# Mutating a nanobody against a TerB family protein

The starting design is a 117-residue nanobody (VHH) that sits with its three CDR loops and part of its framework against a TerB family tellurite resistance protein from Arcobacteraceae, possibly a single domain of that protein. Every structure and binding effect here is computed, not measured.

Target sequence: MYLNYLEENEKKAFLKLAHMIANSDDEFCDNERIIINSYCNEMGIRDIEFDKNELIDIVAYQFKTDQSRRIVIFELMNIINANGEFKDNERAIIDVLLKEFNIEEKFLNDVKQWSDSMSHLVEQGYKLVISFGTDNDIK

Starting nanobody: QVQLQESGGGLVQPGGSLRLSCAASGSDISRELMGWYRQAPGKQREPVAISKPGGGTGYAEPVKGRFTISRDNAQNKVYLQMNSLKPEDTAVYYCWLLEDDDQKESWGQGTQVTVSS

Here is the predicted structure of the unmutated complex.
């Protein structure tokens, strides 16, 4: 959503973090692949191979402003929330980033509230477009 | 122009120790991310250790507990203390600097470390 506010080096660094999240439990699911592809399309960059030797400290260091750091956390939380479960290995990565970025836990809670509200608004939109579950509708 | 010069490489037996040194010129390292990368024959260059301007450090998993990065901002130098060396540590070790302002990388010429019995 906000990835085009990132600088070109930050876009590449973000993609590395997205792959670290997706590979954190050795399960790279179809939903995560779809989301990473959408990130690449938004940023206008090619996807990368996951590099297990990459240091999170080097990747995190690329983000210098409070804005870019918050965008990173915001966008990573959207990939995590799309899976429906905040796994321990994913949480460990986010906790490192919060510490490195000097961002409080409250921000994660605010992003989750925003994500839940967006899902609710999307559902309301479907109700307006689909004549609400009548027998002559799609079932 | 930032220039990095490594020293301290050599041949060592398994279990031995070496201390690498990197002298920087053309930049004040007190403000820069400094580190060491290595490249084994036939492999990609990989990060080994980093030293943040504020004093934090990071290490690649294979070297945690065995390698220690440090810096001397007054002498404009960074060091890598390598203990309990293994044959897998055999590589060319490169000093690395990432400029805080413009994200420009600078690399040393490399120093060979060979761990062999």
């Amino acid at each position: 959503m906000y990835l085009n506010y990132l600088e070109e080096n930050e876009k590449k660094a973000f993609l590395k973090l997205a792959h670290m999240i997706a590979n954190s439990d050795d399960e790279f699911c179809d939903n995560e692949r779809i989301i990473i592809n959408s990130y690449c399309n938004e940023m206008g960059i090619r996807d990368i191979e996951f590099d297990k030797n990459e240091l999170i400290d080097i990747v995190a260091y690329q983000f210098k402003t409070d804005q870019s750091r918050r965008i990173v956390i915001f966008e990573l939380m959207n990939i995590i929330n799309a899976n429906g479960e905040f796994k321990d290995n994913e949480r460990a990565i986010i906790d490192v980033l919060l510490k490195e970025f000097n961002i409080e836990e409250k921000f994660l809670n605010d992003v989750k509230q925003w994500s839940d509200s967006m899902s609710h608004l999307v559902e309301q939109g479907y109700k307006l477009v689909i004549s609400f579950g009548t027998d002559n509708d799609i079932k | 122009q930032v220039q990095l010069q490594e020293s301290g490489g050599g041949l060592v037996q398994p279990g031995g120790s070496l201390r690498l040194s990197c002298a920087a010129s053309g930049s004040d390292i007190s403000r820069e991310l400094m580190g060491w990368y290595r490249q084994a024959p036939g492999k990609q260059r990989e990060p080994v250790a980093i030293s943040k301007p504020g004093g934090g450090t990071g290490y690649a998993e294979p070297v945690k507990g065995r390698f220690t990065i440090s810096r001397d901002n007054a002498q404009n130098k960074v060091y890598l203390q390598m203990n309990s060396l293994k044959p897998e540590d055999t590589a060319v070790y490169y000093c690395w600097l990432l400029e805080d302002d413009d994200q420009k990388e600078s690399w040393g010429q490399g120093t060979q470390v060979t761990v062999s019995s």

Numbering runs sequentially along each chain, without an antibody scheme. The nanobody meets a helical stretch of the target that carries D57, I58 and Y61. Binder residues Y37, P47, I50 and W96 gather around target I58, while binder L33, P53 and L98 lie against target Y61. Binder K52 forms salt bridges with target D57 and E100, binder D100 hydrogen-bonds to target Y61 and pairs with target K64, and binder E46 hydrogen-bonds to target N53.

All mutations are in the nanobody. Each mutant is built on and compared with the baseline, the best design so far.

## 1. I50N and Y59K

Is predicted binding lost with I50N and Y59K in CDR2? Yes, it declines. N50 still meets target I58 and now hydrogen-bonds to target D57, while position 59 continues to graze target L55. Binder K52 gains contact with target Y61 but loses its salt bridge to target E100, and the framework contact of Y37 and hydrogen bond of E46 disappear. The new hydrogen bond apparently cannot offset these losses.

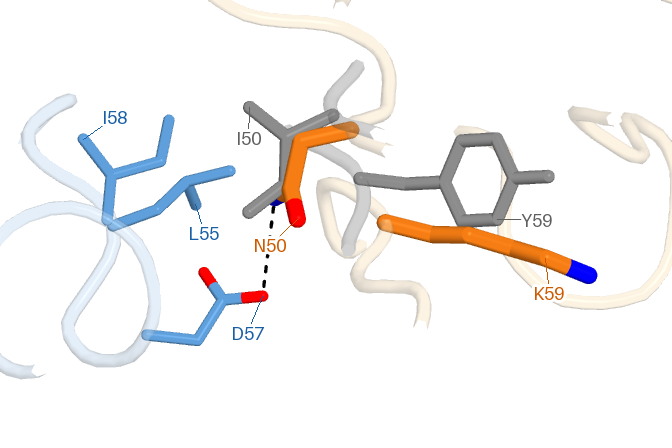
I50N and Y59K beside target L55, D57 and I58, with old side chains in gray, new ones in orange and target residues in blue. Here and below, any dashes link polar atoms that lie close in one sampled model; the discussion ignores those that don't recur across predictions.

## 2. K52P and Q103L

Is predicted binding stronger or weaker with K52P in CDR2 and Q103L in CDR3? Much weaker, and the complex cannot be modelled reliably. Q103 only skims target N9, Q62 and K64, whereas K52 pairs with the acidic target residues D57 and E100. Proline removes that positive charge and constrains the loop, making it the likelier cause, though it is not tested alone.

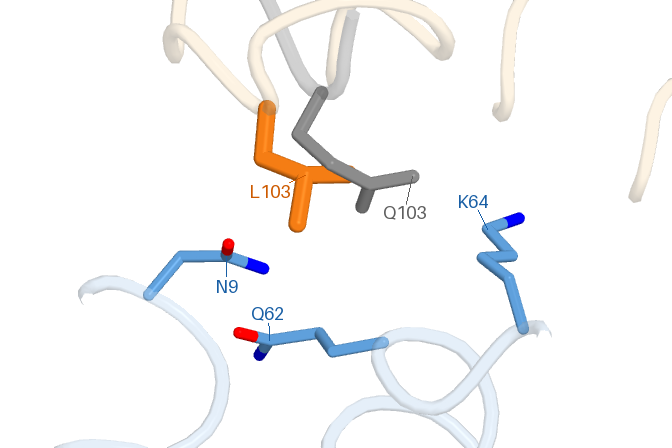
Q103L near target N9, Q62 and K64.

## 3. I50T and P53R

Suppose CDR2 carries I50T and P53R. Is the nanobody expected to bind more poorly? Yes, far more poorly, with no dependable placement. Threonine offers target I58 less hydrocarbon than isoleucine does, and a long, charged arginine replaces the compact ring against target Y61. Either could spoil the fit.

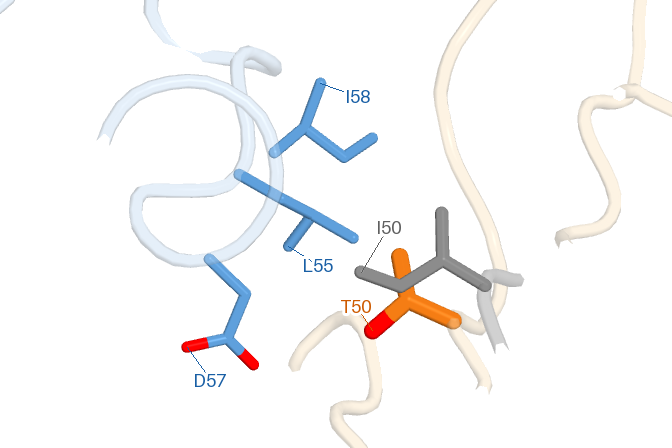
I50T near target L55, D57 and I58.

## 4. L33I and G58L

Would dropping the mutant with L33I and G58L mean missing a better predicted binder? No, it fares much worse, and its position on the target is uncertain. Isoleucine branches closer to the backbone than leucine, which may disturb the CDR1 contact with target Y61. In CDR2, leucine may be too bulky where glycine just brushes target D57.

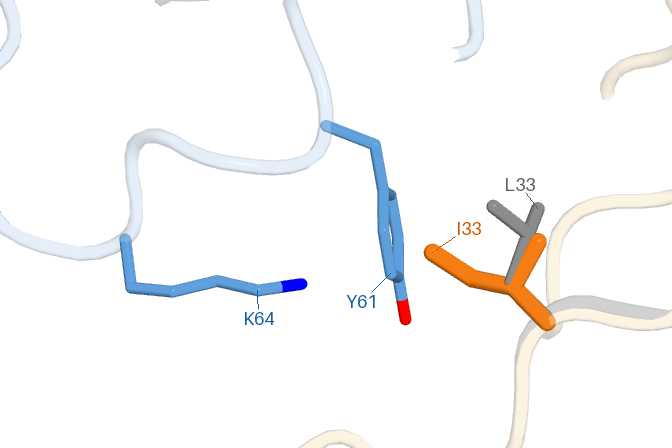
L33I, overlaid on the baseline's pose, with target Y61 and K64.

## 5. L33P, I50V and P53L

What is the predicted verdict on L33P, I50V and P53L? Strongly unfavorable, with no trustworthy binding mode. All three side chains stay nonpolar, but they change shape against target Y61, D57 and I58. Hydrophobicity alone seems insufficient, although moving a proline may also reshape the loops.

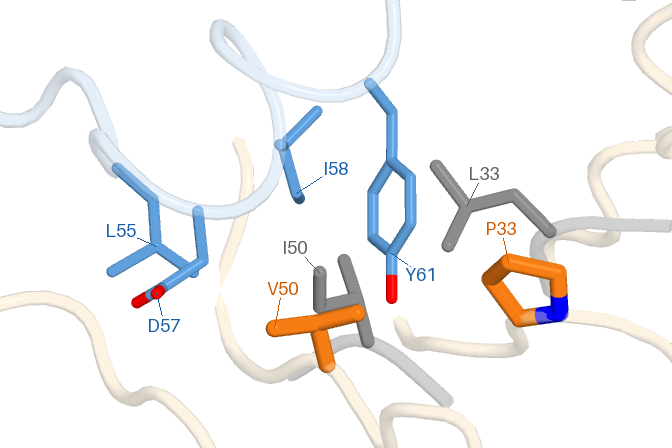
I50V and L33P with target L55, D57, I58 and Y61.

## 6. L33Y

Does L33Y cost predicted binding? Yes, a great deal, and the nanobody has no reliable placement. Stacking a tyrosine against target Y61 sounds attractive, but this single mutation suggests that the site suits leucine's shape better than a larger, flat ring.

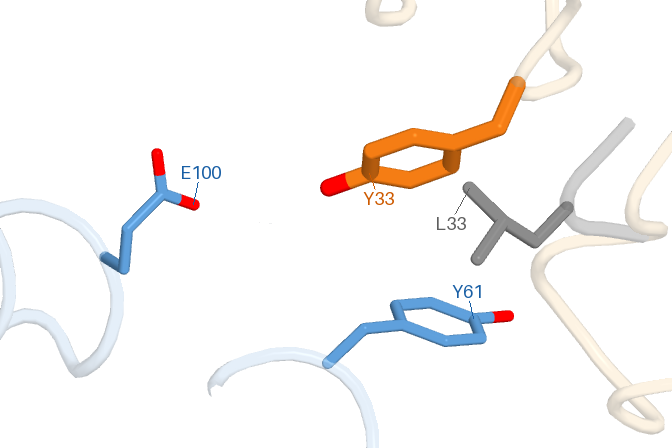
L33Y near target Y61 and E100.

## 7. L33D, D100Q and Q103S

Which word fits predicted binding with L33D, D100Q and Q103S, stronger or weaker? Weaker by far, and the arrangement of the complex is unresolved. Aspartate puts a charge where leucine meets target Y61, glutamine cannot keep the salt bridge to target K64, and serine shortens a peripheral side chain. Their effects cannot be separated.

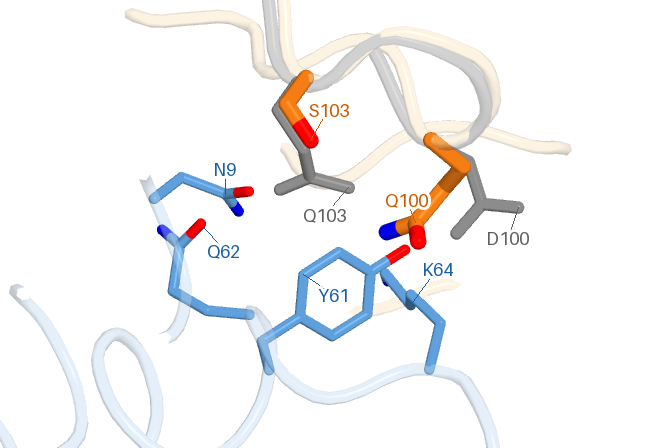
Q103S and D100Q, overlaid on the baseline's pose, with target N9, Y61, Q62 and K64.

## 8. E32N, L98M and D102N

With E32N, L98M and D102N present, is this a poorer predicted binder? No, a better one, and it becomes the baseline. In CDR3, M98 keeps leucine's contact with target Y61 and extends to Q62, plausibly because methionine is longer and more flexible. In CDR1, N32 grazes target Y61, where glutamate had no steady contact. Position 102 has no lasting contact before or after. Removing two negative charges may also help, so the credit is shared.

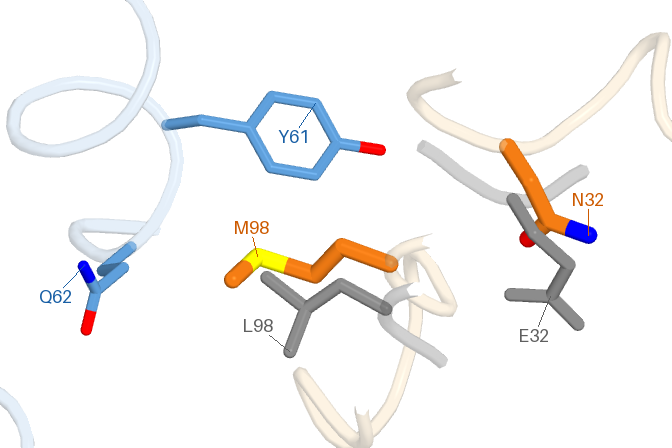
L98M and E32N with target Y61 and Q62.

## 9. M98L, D100F and N102D

Is a better predicted binder missed by setting aside M98L, D100F and N102D? No, this mutant is far worse. Restoring leucine gives up target Q62, and the restored D102 only skims target K64. F100 rests against target Y61 and K64 but cannot make aspartate's hydrogen bond or salt bridge. Those polar losses probably add to the cost of the reversions.

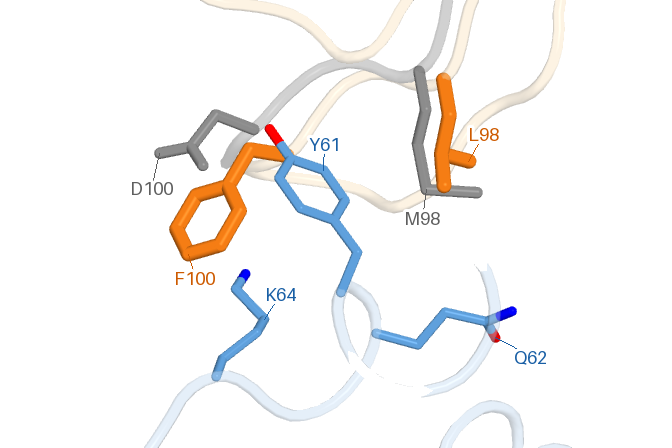
D100F and M98L with target Y61, Q62 and K64.

## 10. R31K and L33Y

How do the predictions judge R31K with L33Y in CDR1? Very unfavorably, with no convincing complex. Lysine preserves the charge of an arginine that lightly brushes target Y61. L33Y is already damaging alone, so it probably accounts for the result.

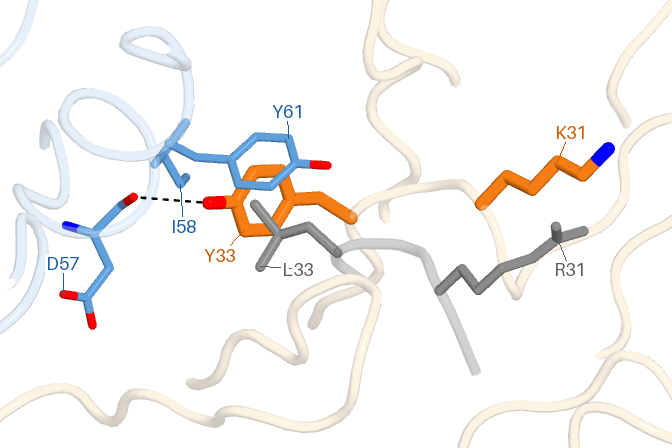
L33Y and R31K with target D57, I58 and Y61.

## 11. G58A

Is predicted binding lost with G58A? No, it is gained, and this mutant becomes the baseline. Glycine hardly reaches target D57, but alanine's methyl group settles against it. The methyl likely fills a small gap in the CDR2 interface, one that may be too tight for the leucine of mutant 4.

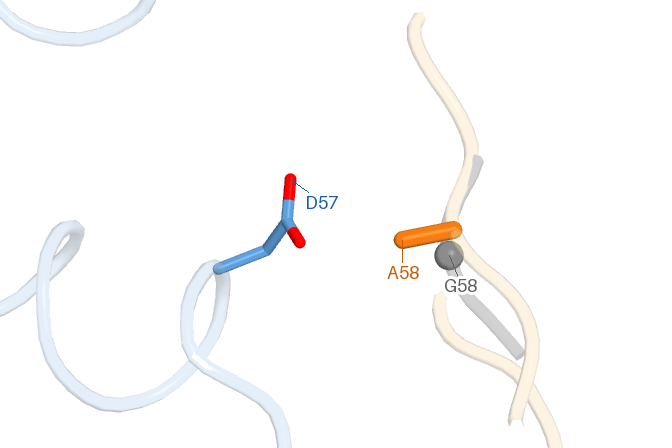
G58A beside target D57.

## 12. I50M and Y59M

Do I50M and Y59M make predicted binding stronger or weaker? Weaker. M50 still contacts target D57 and I58, and M59 still grazes target L55. However, binder K52 loses its contact and salt bridge with target D57, and binder M98 leaves target Y61. As in mutant 1, changing these positions together appears to unsettle other parts of the interface.

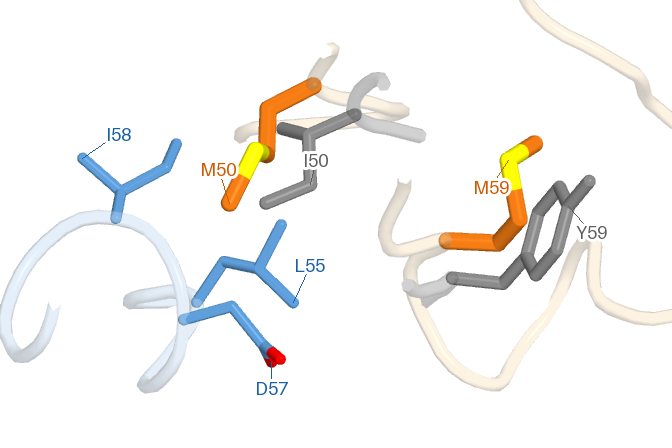
I50M and Y59M with target L55, D57 and I58.

## 13. M34I and Q103N

Suppose M34I and Q103N are added. Does predicted binding suffer? No, it improves, giving a new baseline. In the previous baseline, Q103 hydrogen-bonds to target N9 and lies against Q62. The shorter N103 fits against both, hydrogen-bonds to their backbones and also bonds to target K64. Binder N102 gains a backbone hydrogen bond to target N9, while binder D100 loses its salt bridge to K64. This polar network is a plausible source of the gain, but I34 in CDR1, which like M34 has no steady target contact, could help indirectly.

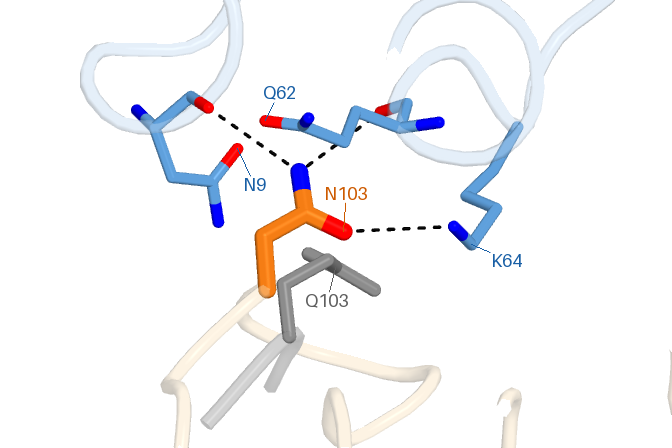
Q103N with target N9, Q62 and K64.

## 14. L33P and D100S

Would leaving out L33P with D100S forfeit a better predicted binder? No, binding falls sharply. L33 now contacts target I58 and Y61 and makes a backbone hydrogen bond to Y61. Proline, which lacks a backbone NH, retains only the contact with Y61. S100 gives up aspartate's hold on target Y61 and merely skims K64. Binder I50 shifts from target D57 to Y61, and binder E46 and M98 lose contacts, suggesting a wider disturbance.

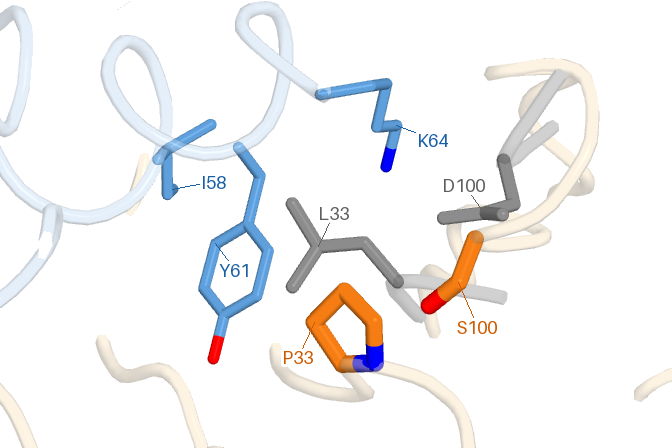
L33P and D100S with target I58, Y61 and K64.

## 15. L33F, N102D and N103Y

What verdict do the predictions give L33F, N102D and N103Y? Strongly unfavorable, and the binding mode is uncertain. Phenylalanine brings another ring to leucine's site by target I58 and Y61. Aspartate returns a charge beside target N9, and tyrosine probably cannot reproduce the short-range hydrogen bonds of N103.

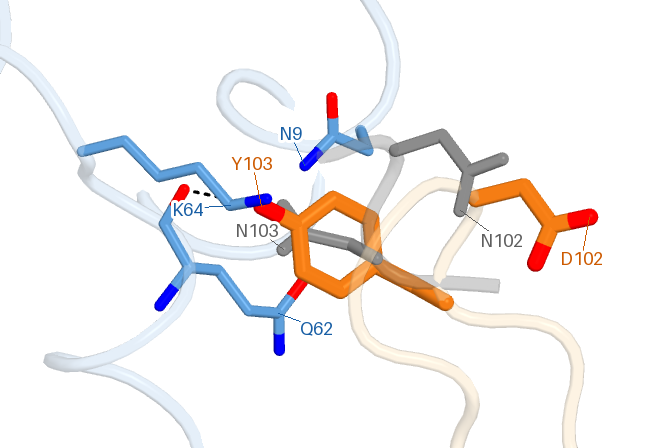
N103Y and N102D with target N9, Q62 and K64.

## 16. N32E and L33K

Does predicted binding decline with N32E and L33K? Yes, steeply, with no credible placement. Position 32, which grazes target Y61, regains its original charge. Lysine puts another charge at leucine's nonpolar contact with target I58 and Y61, which is likely the greater cost.

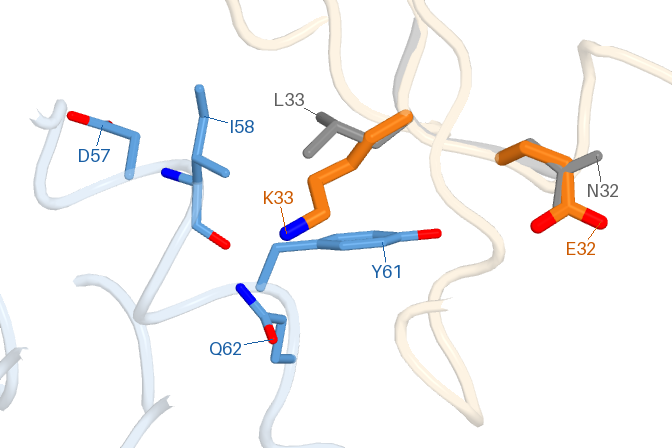
L33K and N32E, overlaid on the baseline's pose, with target D57, I58, Y61 and Q62.

## 17. L33W and Y59L

Are L33W and Y59L predicted to give stronger or weaker binding? Much weaker. W33 spans target D57, I58 and Y61 but loses the backbone hydrogen bond, while L59 still only grazes target L55. Binder I50 trades target D57 for L55, and binder D100 gains a backbone hydrogen bond to Y61. Meanwhile, binder P53 leaves target Y61 and binder M98 leaves Q62. The large ring seems to win its contacts by displacing its neighbors.

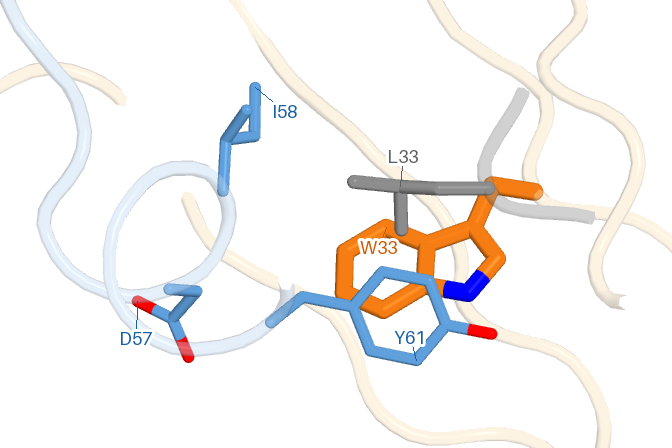
L33W with target D57, I58 and Y61.

## What this target wants

The best design is mutant 13, which carries E32N, M34I, G58A, L98M, D102N and Q103N. It is predicted to bind far better than the start, with a confidently modelled interface.

Final nanobody: QVQLQESGGGLVQPGGSLRLSCAASGSDISRNLIGWYRQAPGKQREPVAISKPGGGTAYAEPVKGRFTISRDNAQNKVYLQMNSLKPEDTAVYYCWLMEDDNNKESWGQGTQVTVSS

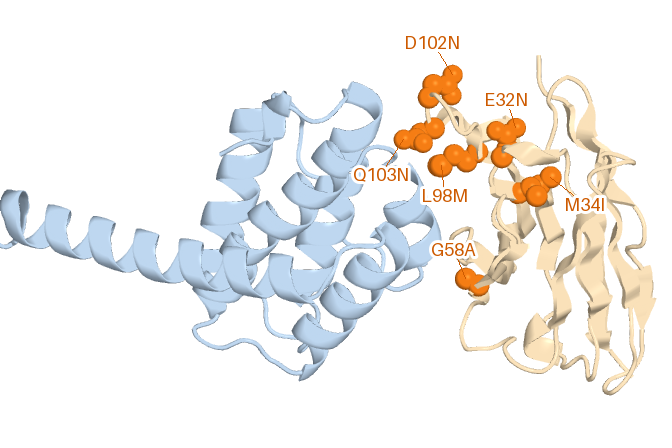
The whole final complex, with the target in pale blue, the nanobody in pale orange and side chains that differ from the start as orange spheres.

The predictions favor closely fitted, largely nonpolar side chains around target I58 and Y61: binder L33, I50, P53 and M98, supported by Y37 and W96, with P47 against the adjoining target loop. Leucine 33 appears especially particular. Every mutant replacing it fares far worse, although only tyrosine is tested alone.

Around this core, they favor a positive K52 for target D57 and E100, a small A58 against D57, and D100 to hydrogen-bond with target Y61. Neutral asparagines at binder positions 102 and 103 suit the polar edge formed by target N9, Q62 and K64.

The changes to avoid are rings or charges at binder position 33, replacement of I50, K52, P53 or D100, and bulky side chains at 58 or 103. Most of these warnings come from combined mutations, so they are less certain individually.